The target is the phosphoenolpyruvate synthase regulatory protein of Lactococcus, possibly a single domain of it. Its site centres on a helix and the following loop, which present aromatic, aliphatic and acidic side chains to an antibody Fv.

Target sequence: MIISVFSYLRSASHQRTLNQTYFNRVAAIEFAVRYDDGKDPRGFKDADLVLLGISRTSKTPLSMYLANHNLKVANLPLLPEIPVPKEIYDVPKNKLIGLTTTISKLTDIRNNRLQALGLPEGSNYASIARIQGEINYANTIFEVLECPVINVDNRSIEEIAMLIQKKIRSSSSASFFSIPDIQMEVCLIT

Starting Fv: VH: EVQLQQSGPGLVKPSQTLSLTCAISGDSISNSLANWNWIRQSPSRGLEWLGRTFALYPRYNDYAVSVKSRITINPDTSKNQFSLQLNSVTPEDTAVYYCARGNMEIIGGFRVVGMDVWGQGTMVTVSS VL: QAVVTQPASVSGSPGQSITISCTGTSSDIGYGNSVSWYQQHPGKAPKLIIYEVSLRPSGISYRFSGSKSGNTASLTISGLQAEDEANYYCSSRRGRYSFGGGTKVTVL

Predicted starting complex, target first:
């Protein structure tokens, strides 16, 4: 019986590949955690992708999902009181993604919760006005930066990630930036 | 129906300030899915974008490099209009001037933008 | 400075299809930049007919279609009609708006 040297070499190479993929994923997750809150804009230059949006746009779950696919993702939360940091203007447009939502979606959810609690629909007017102001500011910033914008309403994190991958592929002719291993066996792409 | 109505003088002397106004009906200047633009057109230069304003956040106004030192675009939210001021004009500034709405929509999960509504145009001649 | 280039003129017979090119660099056309097309009849303001490369605003005939390949965007007018005789401008949104020099379409 001949013991195959190729079987041994395949096994060792496979384990090194798995270890490297694991370490790359850990590094991407650590990056996403470090640069989640936008307080350190120096991370934008090292990011594979920068996500921008108001707090109600699923930036953090999305950045963690993408980091598990070996992407270094930084987040920039948008608040009307805080000018965008100058470092964002140096990020290539094909690495920027804006995330948006509609005020009508948020208003319907709040009104349904208020009705379930027996509260008047107008009791959250100041909060609704604040959210509209945040959305208005984010829309202006997206226009200033000329970045692609994805609406997150009624989409899973996986669906949003697939939309990002499609947009990045269409904006890059040289595989300058790619989203590795976001292929889903359950999601058929046509 | 959204309409843009321009007004302002058609003759300006060299070295003076060109001043035009664009009144908006059927939309609000504070529409956060819109930005408000000035464009000019001459036989020698074709269509030339001059600048834009974001009425709620005018610190982000943006101007073409060719006119940046001489141009101001001012929103007036109380009158639902925006203006163009171009200082120190020369005969090279003779053109038809247009205002236009740049509109942002979310279609298929992506933002789309185009200048979808234009004013009627104002012929401005710079001559002694 | 505008870096997108259009042919000066294109002509066709009624019922034919014509195509107008708009060529730039990868940074003007290729890397996800928005491309729009405007139609302008003499004495009139420009009219948006295509935005985001291939989308038609409400009220624009399906005879107008847009596409992009590499660094070239294209406007195709199928079923050419006399009313299509006009100037056509592409624009690229790369930092600031940039317009092509325009293409005069003549219907023979």
């Amino acid at each position: 019986m001949i013991i195959s040297v190729f079987s041994y070499l395949r096994s060792a190479s496979h384990q090194r590949t798995l270890n490297q993929t694991y370490f790359n994923r850990v590094a991407a997750i650590e990056f996403a955690v470090r640069y989640d809150d936008g307080k350190d804009p120096r991370g934008f230059k090292d990011a594979d992708l920068v996500l921008l949006g108001i707090s109600r746009t699923s930036k953090t779950p999305l950045s963690m999902y993408l980091a598990n696919h070996n992407l270094k993702v930084a987040n920039l939360p948008l608040l009307p009181e805080i000018p965008v940091p100058k470092e964002i203007y140096d990020v290539p447009k094909n690495k920027l993604i804006g995330l948006t939502t509609t005020i009508s979606k948020l208003t319907d959810i709040r009104n349904n919760r208020l009705q379930a609690l027996g509260l008047p629909e107008g009791s959250n007017y100041a909060s609704i006005a604040r959210i509209q102001g945040e959305i208005n500011y984010a829309n202006t910033i997206f226009e200033v930066l000329e970045c692609p914008v994805i609406n997150v309403d009624n989409r899973s994190i996986e669906e949003i990630a697939m939309l990002i991958q499609k947009k990045i592929r269409s904006s890059s002719s040289a595989s300058f930036f790619s989203i590795p291993d976001i292929q889903m066996e359950v999601c058929l792409i046509t | 129906e959204v309409q843009l109505q321009q007004s302002g003088p058609g003759l300006v002397k060299p070295s003076q300030t060109l001043s035009l106004t664009c009144a908006i009906s059927g939309d609000s200047i504070s529409n956060s899915l819109a930005n408000w633009n000035w464009i000019r057109q001459s036989p020698s230069r074709g269509l030339e974008w001059l600048g834009r304003t974001f009425a709620l956040y005018p610190r982000y106004n943006d101007y073409a490099v060719s006119v940046k030192s001489r141009i101001t675009i001012n929103p007036d939210t109380s009158k639902n209009q925006f203006s163009l001021q171009l200082n120190s004009v020369t005969p090279e500034d003779t053109a038809v001037y247009y205002c236009a709405r740049g509109n942002m929509e979310i279609i298929g999960g992506f933002r789309v933008v185009g200048m979808d509504v234009w004013g009627q145009g104002t012929m401005v001649t710079v001559s002694s | 400075q505008a870096v997108v280039t259009q042919p000066a003129s294109v002509s066709g017979s009624p019922g034919q299809s014509i195509t107008i090119s708009c060529t730039g660099t990868s940074s003007d056309i290729g890397y996800g930049n928005s491309v729009s097309w405007y139609q302008q009849h003499p004495g009139k303001a420009p009219k948006l007919i295509i935005y985001e490369v291939s989308l038609r605003p409400s009220g624009i005939s399906y005879r107008f279609s847009g596409s992009k390949s590499g660094n070239t965007a294209s406007l195709t007018i199928s079923g050419l009609q006399a009313e299509d005789e006009a100037n056509y401008y592409c624009s690229s949104r790369r930092g600031r708006y940039s317009f092509g020099g325009g293409t005069k379409v003549t219907v023979l």

All structures and binding effects are computed rather than measured. Numbering is sequential along each chain, not by an antibody scheme. Binder residues are marked VH or VL, and unmarked residues belong to the target. Each design is compared with the parent sequence, the best one so far, beginning with the starting Fv.

## Design 1: VH 32, 60 and 109

VH p.Ser32Asp, p.Tyr60Arg and p.Gly109Thr are introduced together. VH Ser32 hydrogen-bonds to Asn136 and Asn139, while VH Gly109 grazes Val149 and Ile150. VH Tyr60 hydrogen-bonds to Tyr137 and lies against Tyr137, Ile141 and Val144.

The predicted effect is strongly negative, and no reliable pose is found. Placing a charge on the hydrophobic patch beneath VH Tyr60 is a plausible cause, although no substitution is isolated.

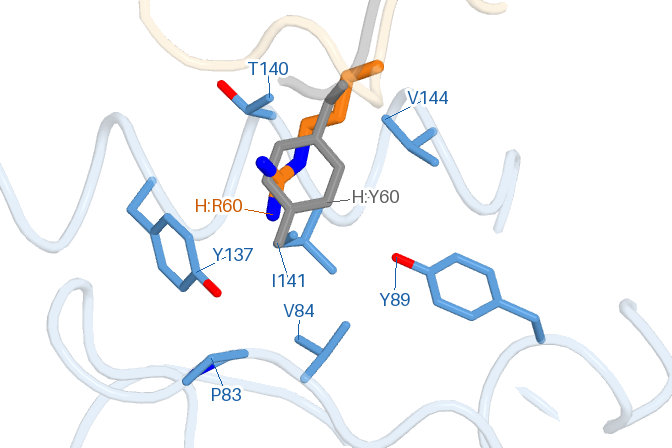
VH p.Tyr60Arg is shown near Tyr137, Ile141 and Val144, with the old side chain gray, the new one orange and target residues blue. Dashes in these pictures mark polar contacts in a single prediction; a bond that most other predictions lack is treated as absent in the text.

## Design 2: VH 52

VH p.Arg52Asp reverses the charge of a CDR-H2 residue in light contact with Glu143, Val144 and Glu146.

This design is expected to be a far weaker binder, and its placement is uncertain. The two target glutamates probably attract arginine and repel aspartate.

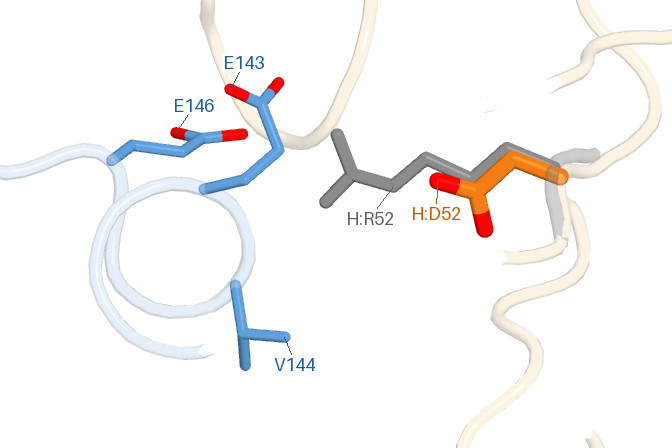
VH p.Arg52Asp is overlaid on the parent pose beside Glu143, Val144 and Glu146.

## Design 3: VH 52

VH p.Arg52Leu replaces the same arginine, at the edge of Glu143, Val144 and Glu146, with a neutral hydrophobic residue.

The substitution is predicted to be very harmful, again leaving no dependable pose. Repulsion cannot explain this result, which suggests that the arginine itself contributes despite its slight contacts.

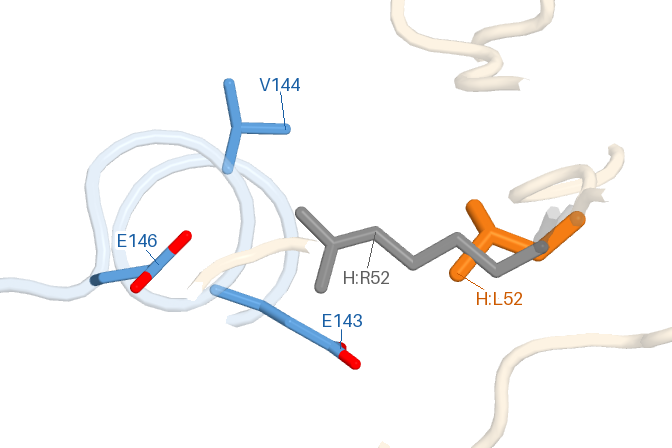
VH p.Arg52Leu is shown with Glu143, Val144 and Glu146.

## Design 4: VH 52, 54 and 56

This design combines VH p.Arg52Lys, p.Phe54Met and p.Leu56Asn. VH Arg52 borders the two glutamates, VH Phe54 covers Thr140, Glu143 and Val144, and VH Leu56 rests on Asn136.

A far weaker binder is expected, with contacts too uncertain to assign. Keeping a positive charge is insufficient in this combination. The loss of the guanidinium group, the aromatic ring or the leucine's packing could each be responsible.

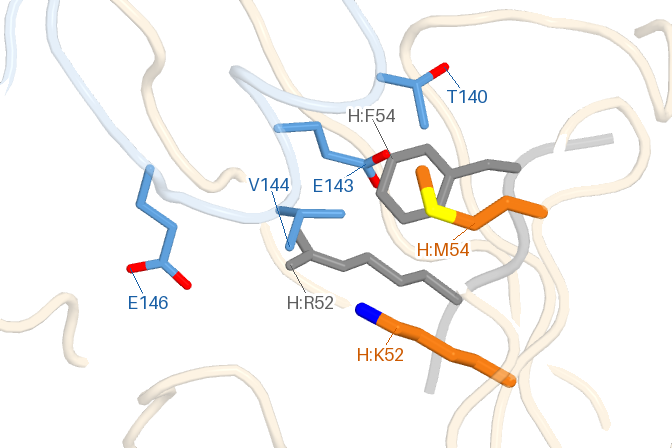
VH p.Phe54Met and p.Arg52Lys are shown with Thr140, Glu143, Val144 and Glu146.

## Design 5: VH 57

VH p.Tyr57Leu removes a ring that lies against Tyr137 and Thr140.

The predicted effect is strongly negative, so the starting Fv remains the parent sequence. No trustworthy pose emerges. Hydrophobicity alone appears insufficient here, perhaps because leucine lacks tyrosine's flat face and hydroxyl group.

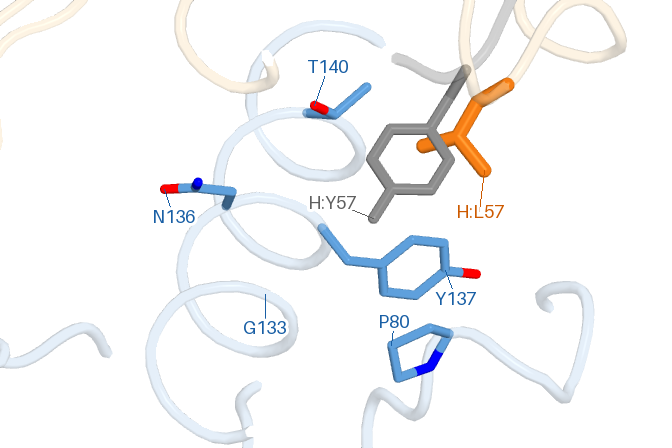
VH p.Tyr57Leu is shown near Gly133, Asn136, Tyr137 and Thr140.

## Design 6: VL 94

VL p.Arg94Ala shortens a CDR-L3 side chain that only brushes Lys93 and Glu146.

The substitution is predicted to be helpful and is carried forward. The alanine keeps those marginal contacts, but the pose shifts and VH Phe110 settles against Asn139 and Phe142. The VH Ser32 hydrogen bond to Asn139, VH Leu56 packing against Asn136 and the VL Arg93 salt bridge to Glu146 are lost. Less repulsion from Lys93 may contribute, although the local contacts do not explain the gain.

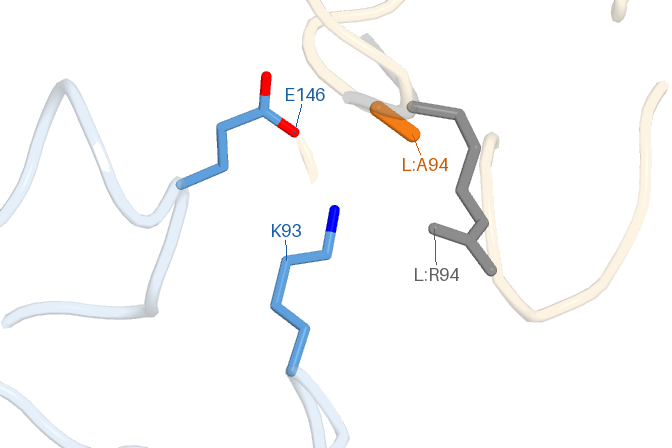
VL p.Arg94Ala is shown with Lys93 and Glu146.

## Design 7: VH 104

VH p.Met104Phe puts a ring in place of a flexible CDR-H3 side chain resting on Asn139.

The predicted effect is negative, and the methionine stays. The phenylalanine still meets Asn139, but VH Phe110 loses its packing against Phe142. The stiffer, bulkier residue may disturb the fit of the loop.

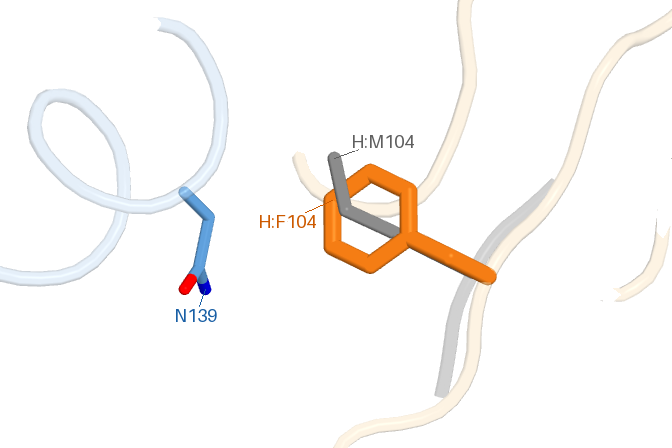
VH p.Met104Phe is shown beside Asn139.

## Design 8: VL 31

VL p.Tyr31Trp enlarges a CDR-L1 aromatic residue that hydrogen-bonds to the Lys93 backbone and contacts Lys93, Asn94, Pro148 and Ser171.

The substitution is predicted to be harmless but brings no gain and is not kept. Tryptophan retains the packing and extends it to Lys167 and Ile168, while losing the hydrogen bond. These changes may offset each other.

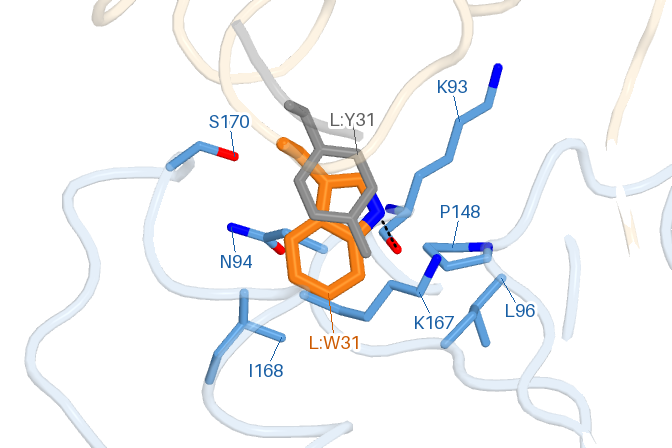
VL p.Tyr31Trp is shown among Lys93, Asn94, Pro148, Lys167 and Ile168.

## Design 9: VL 32 and 96

VL p.Gly32Tyr is paired with VL p.Arg96Lys. The glycine makes only glancing contact with Ser170, as does the arginine with Glu146.

This design is expected to be a stronger binder and becomes the parent sequence. VL Tyr32 lies against Glu146 and hydrogen-bonds to its backbone, whereas VL Lys96 just reaches Val144 and Glu146. VH Arg52 gains packing against Glu143 and the VL Tyr31 backbone bonds to Lys167, while VL Asn33 loses its hydrogen bond to Lys93. The new tyrosine contacts could explain the gain, but the two substitutions are not tested separately.

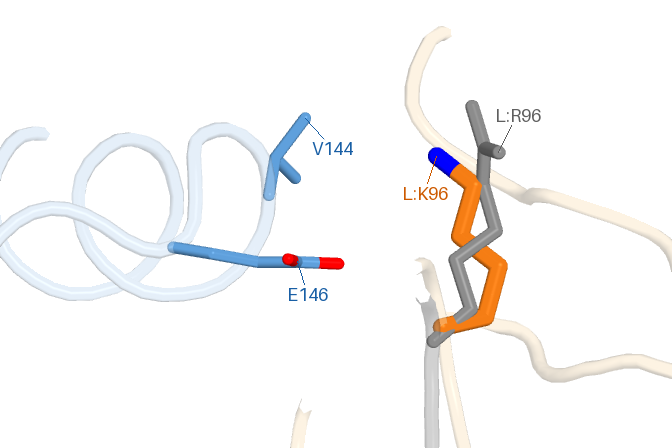
VL p.Arg96Lys is shown with Val144 and Glu146.

## Design 10: VH 57, VL 31 and 55

VH p.Tyr57Thr accompanies VL p.Tyr31Glu and VL p.Leu55Ile. VH Tyr57 covers Asn136, Tyr137 and Thr140 and hydrogen-bonds to the Tyr137 backbone. VL Tyr31 sits against Asn94, Pro148 and Lys167, while VL Leu55 has no persistent contact.

The combination is predicted to be very harmful and is discarded. The Fv cannot be placed reliably. Losing two interface rings is a likely cause, consistent with design 5, although their separate contributions are unknown.

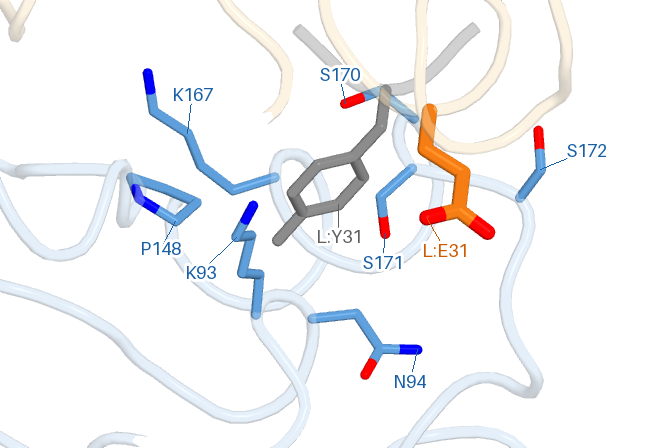
VL p.Tyr31Glu is shown near Lys93, Asn94, Pro148 and Lys167.

## Design 11: VH 52

VH p.Arg52Gly removes a side chain that now lies against Glu143 and forms a salt bridge with it.

The predicted effect is strongly negative, with no credible pose, and the arginine is retained. Together with the aspartate, leucine and lysine-containing designs, this suggests that the acidic patch favors arginine's combination of charge, reach and hydrogen bonding.

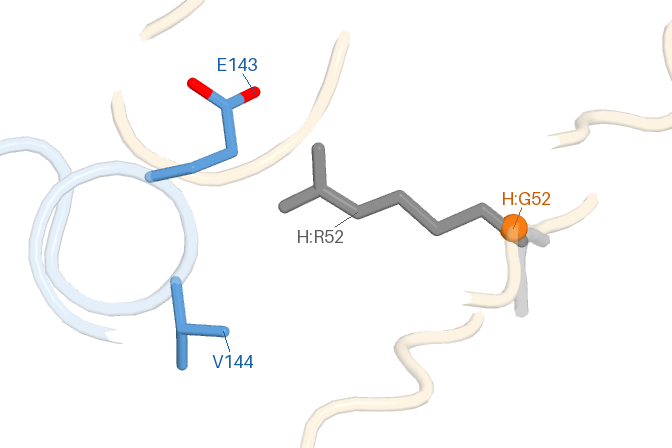
VH p.Arg52Gly is overlaid on the parent pose beside Glu143 and Val144.

## Design 12: VH 33 and 108, VL 55

VH p.Leu33Asn, VH p.Gly108Asp and VL p.Leu55Lys alter three residues with no consistent target contact in the parent sequence.

The predicted effect is positive, and all three are carried forward. VH Asp108 forms a salt bridge with Arg155 and a hydrogen bond to the Asn151 backbone, while the other two still make no lasting contact. The pose shifts, VH Ile106 replaces VH Phe110 against Val149, and VL Arg93 bonds to the Glu143 backbone. The new charge pair plausibly anchors CDR-H3, although indirect effects of the other substitutions remain possible.

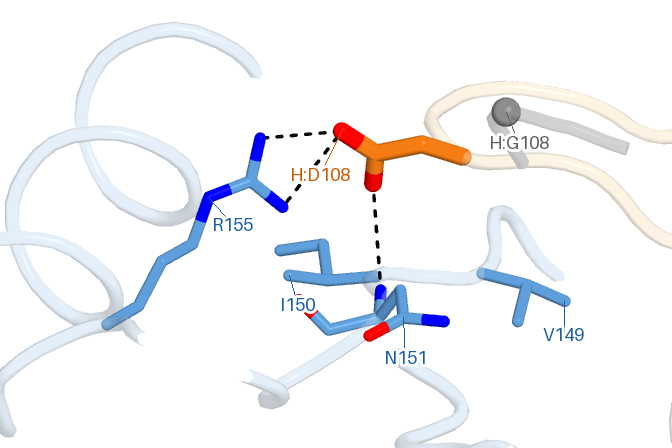
VH p.Gly108Asp is shown with Val149, Ile150, Asn151 and Arg155, with the previous binder overlaid on the new pose.

## Design 13: VH 108 and VL 95

VH p.Asp108Ser replaces the partner of Arg155 and Asn151, and VL p.Gly95Val enlarges a residue that skims Glu146.

A weaker binder is expected, and neither substitution is kept. VH Ser108 loses both polar interactions and only grazes Asn151. VL Val95 remains marginal at Glu146, and VL Arg93 no longer packs against that glutamate. The result supports a role for the aspartate, but the valine may share responsibility.

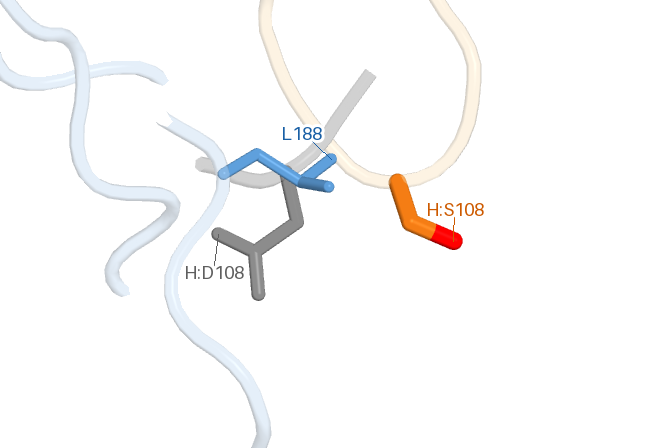
VH p.Asp108Ser is shown with Leu188, with the previous binder overlaid on the new pose.

## Design 14: VH 59 and 110

VH p.Arg59Tyr and p.Phe110Tyr change residues that rest on Pro83 and Pro148, respectively.

The predicted effect is neutral, leaving the parent sequence unchanged. VH Tyr59 keeps the Pro83 contact, while VH Tyr110 only brushes Pro148 and Lys167. Both positions may tolerate tyrosine, or opposing effects may cancel.

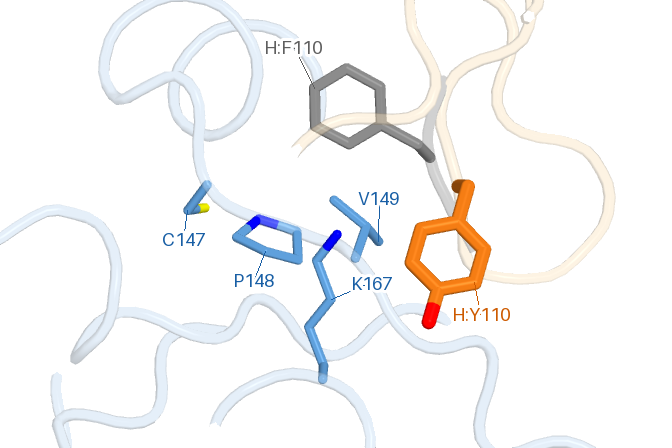
VH p.Phe110Tyr is shown with Cys147, Pro148, Val149 and Lys167.

## Final sequence and target preferences

Design 12 is the best overall and is expected to be a far stronger binder than the starting Fv, with moderate confidence in its modelled interface. It carries VH p.Leu33Asn and p.Gly108Asp, together with VL p.Gly32Tyr, p.Leu55Lys, p.Arg94Ala and p.Arg96Lys.

Final Fv: VH: EVQLQQSGPGLVKPSQTLSLTCAISGDSISNSNANWNWIRQSPSRGLEWLGRTFALYPRYNDYAVSVKSRITINPDTSKNQFSLQLNSVTPEDTAVYYCARGNMEIIDGFRVVGMDVWGQGTMVTVSS VL: QAVVTQPASVSGSPGQSITISCTGTSSDIGYYNSVSWYQQHPGKAPKLIIYEVSKRPSGISYRFSGSKSGNTASLTISGLQAEDEANYYCSSRAGKYSFGGGTKVTVL

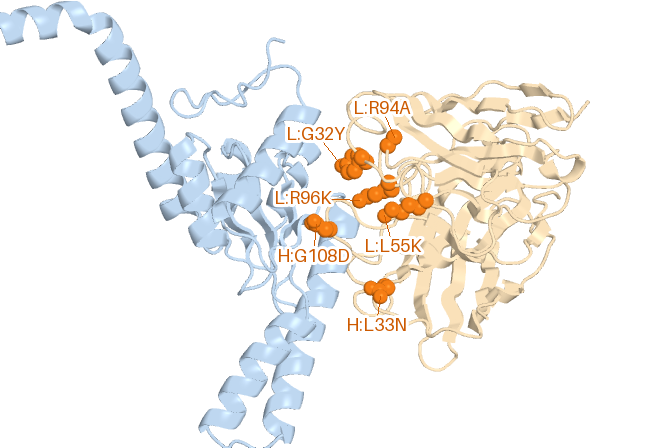
The final complex is shown with the target pale blue, the binder pale orange and side chains that differ from the start as orange spheres.

The predictions favor aromatic packing along the helix from Tyr137 to Val144, supplied by VH Phe54, VH Tyr57 and VH Tyr60, of which only VH Tyr57 is tested alone. They also favor arginine around Glu143, most clearly at VH 52, with VH Arg111 and VL Arg93 adding modelled salt bridges.

Predicted gains arise at positions that previously made little or no contact. Alanine is favored over arginine at VL 94. Tyrosine at VL 32 facing Glu146 and aspartate at VH 108 facing Arg155 each belong to a favorable combination. VL 31 accepts tyrosine or tryptophan, and VH 104 favors methionine over phenylalanine. The predictions argue against replacing VH Arg52 or exchanging the interface rings for aliphatic, small polar or charged side chains.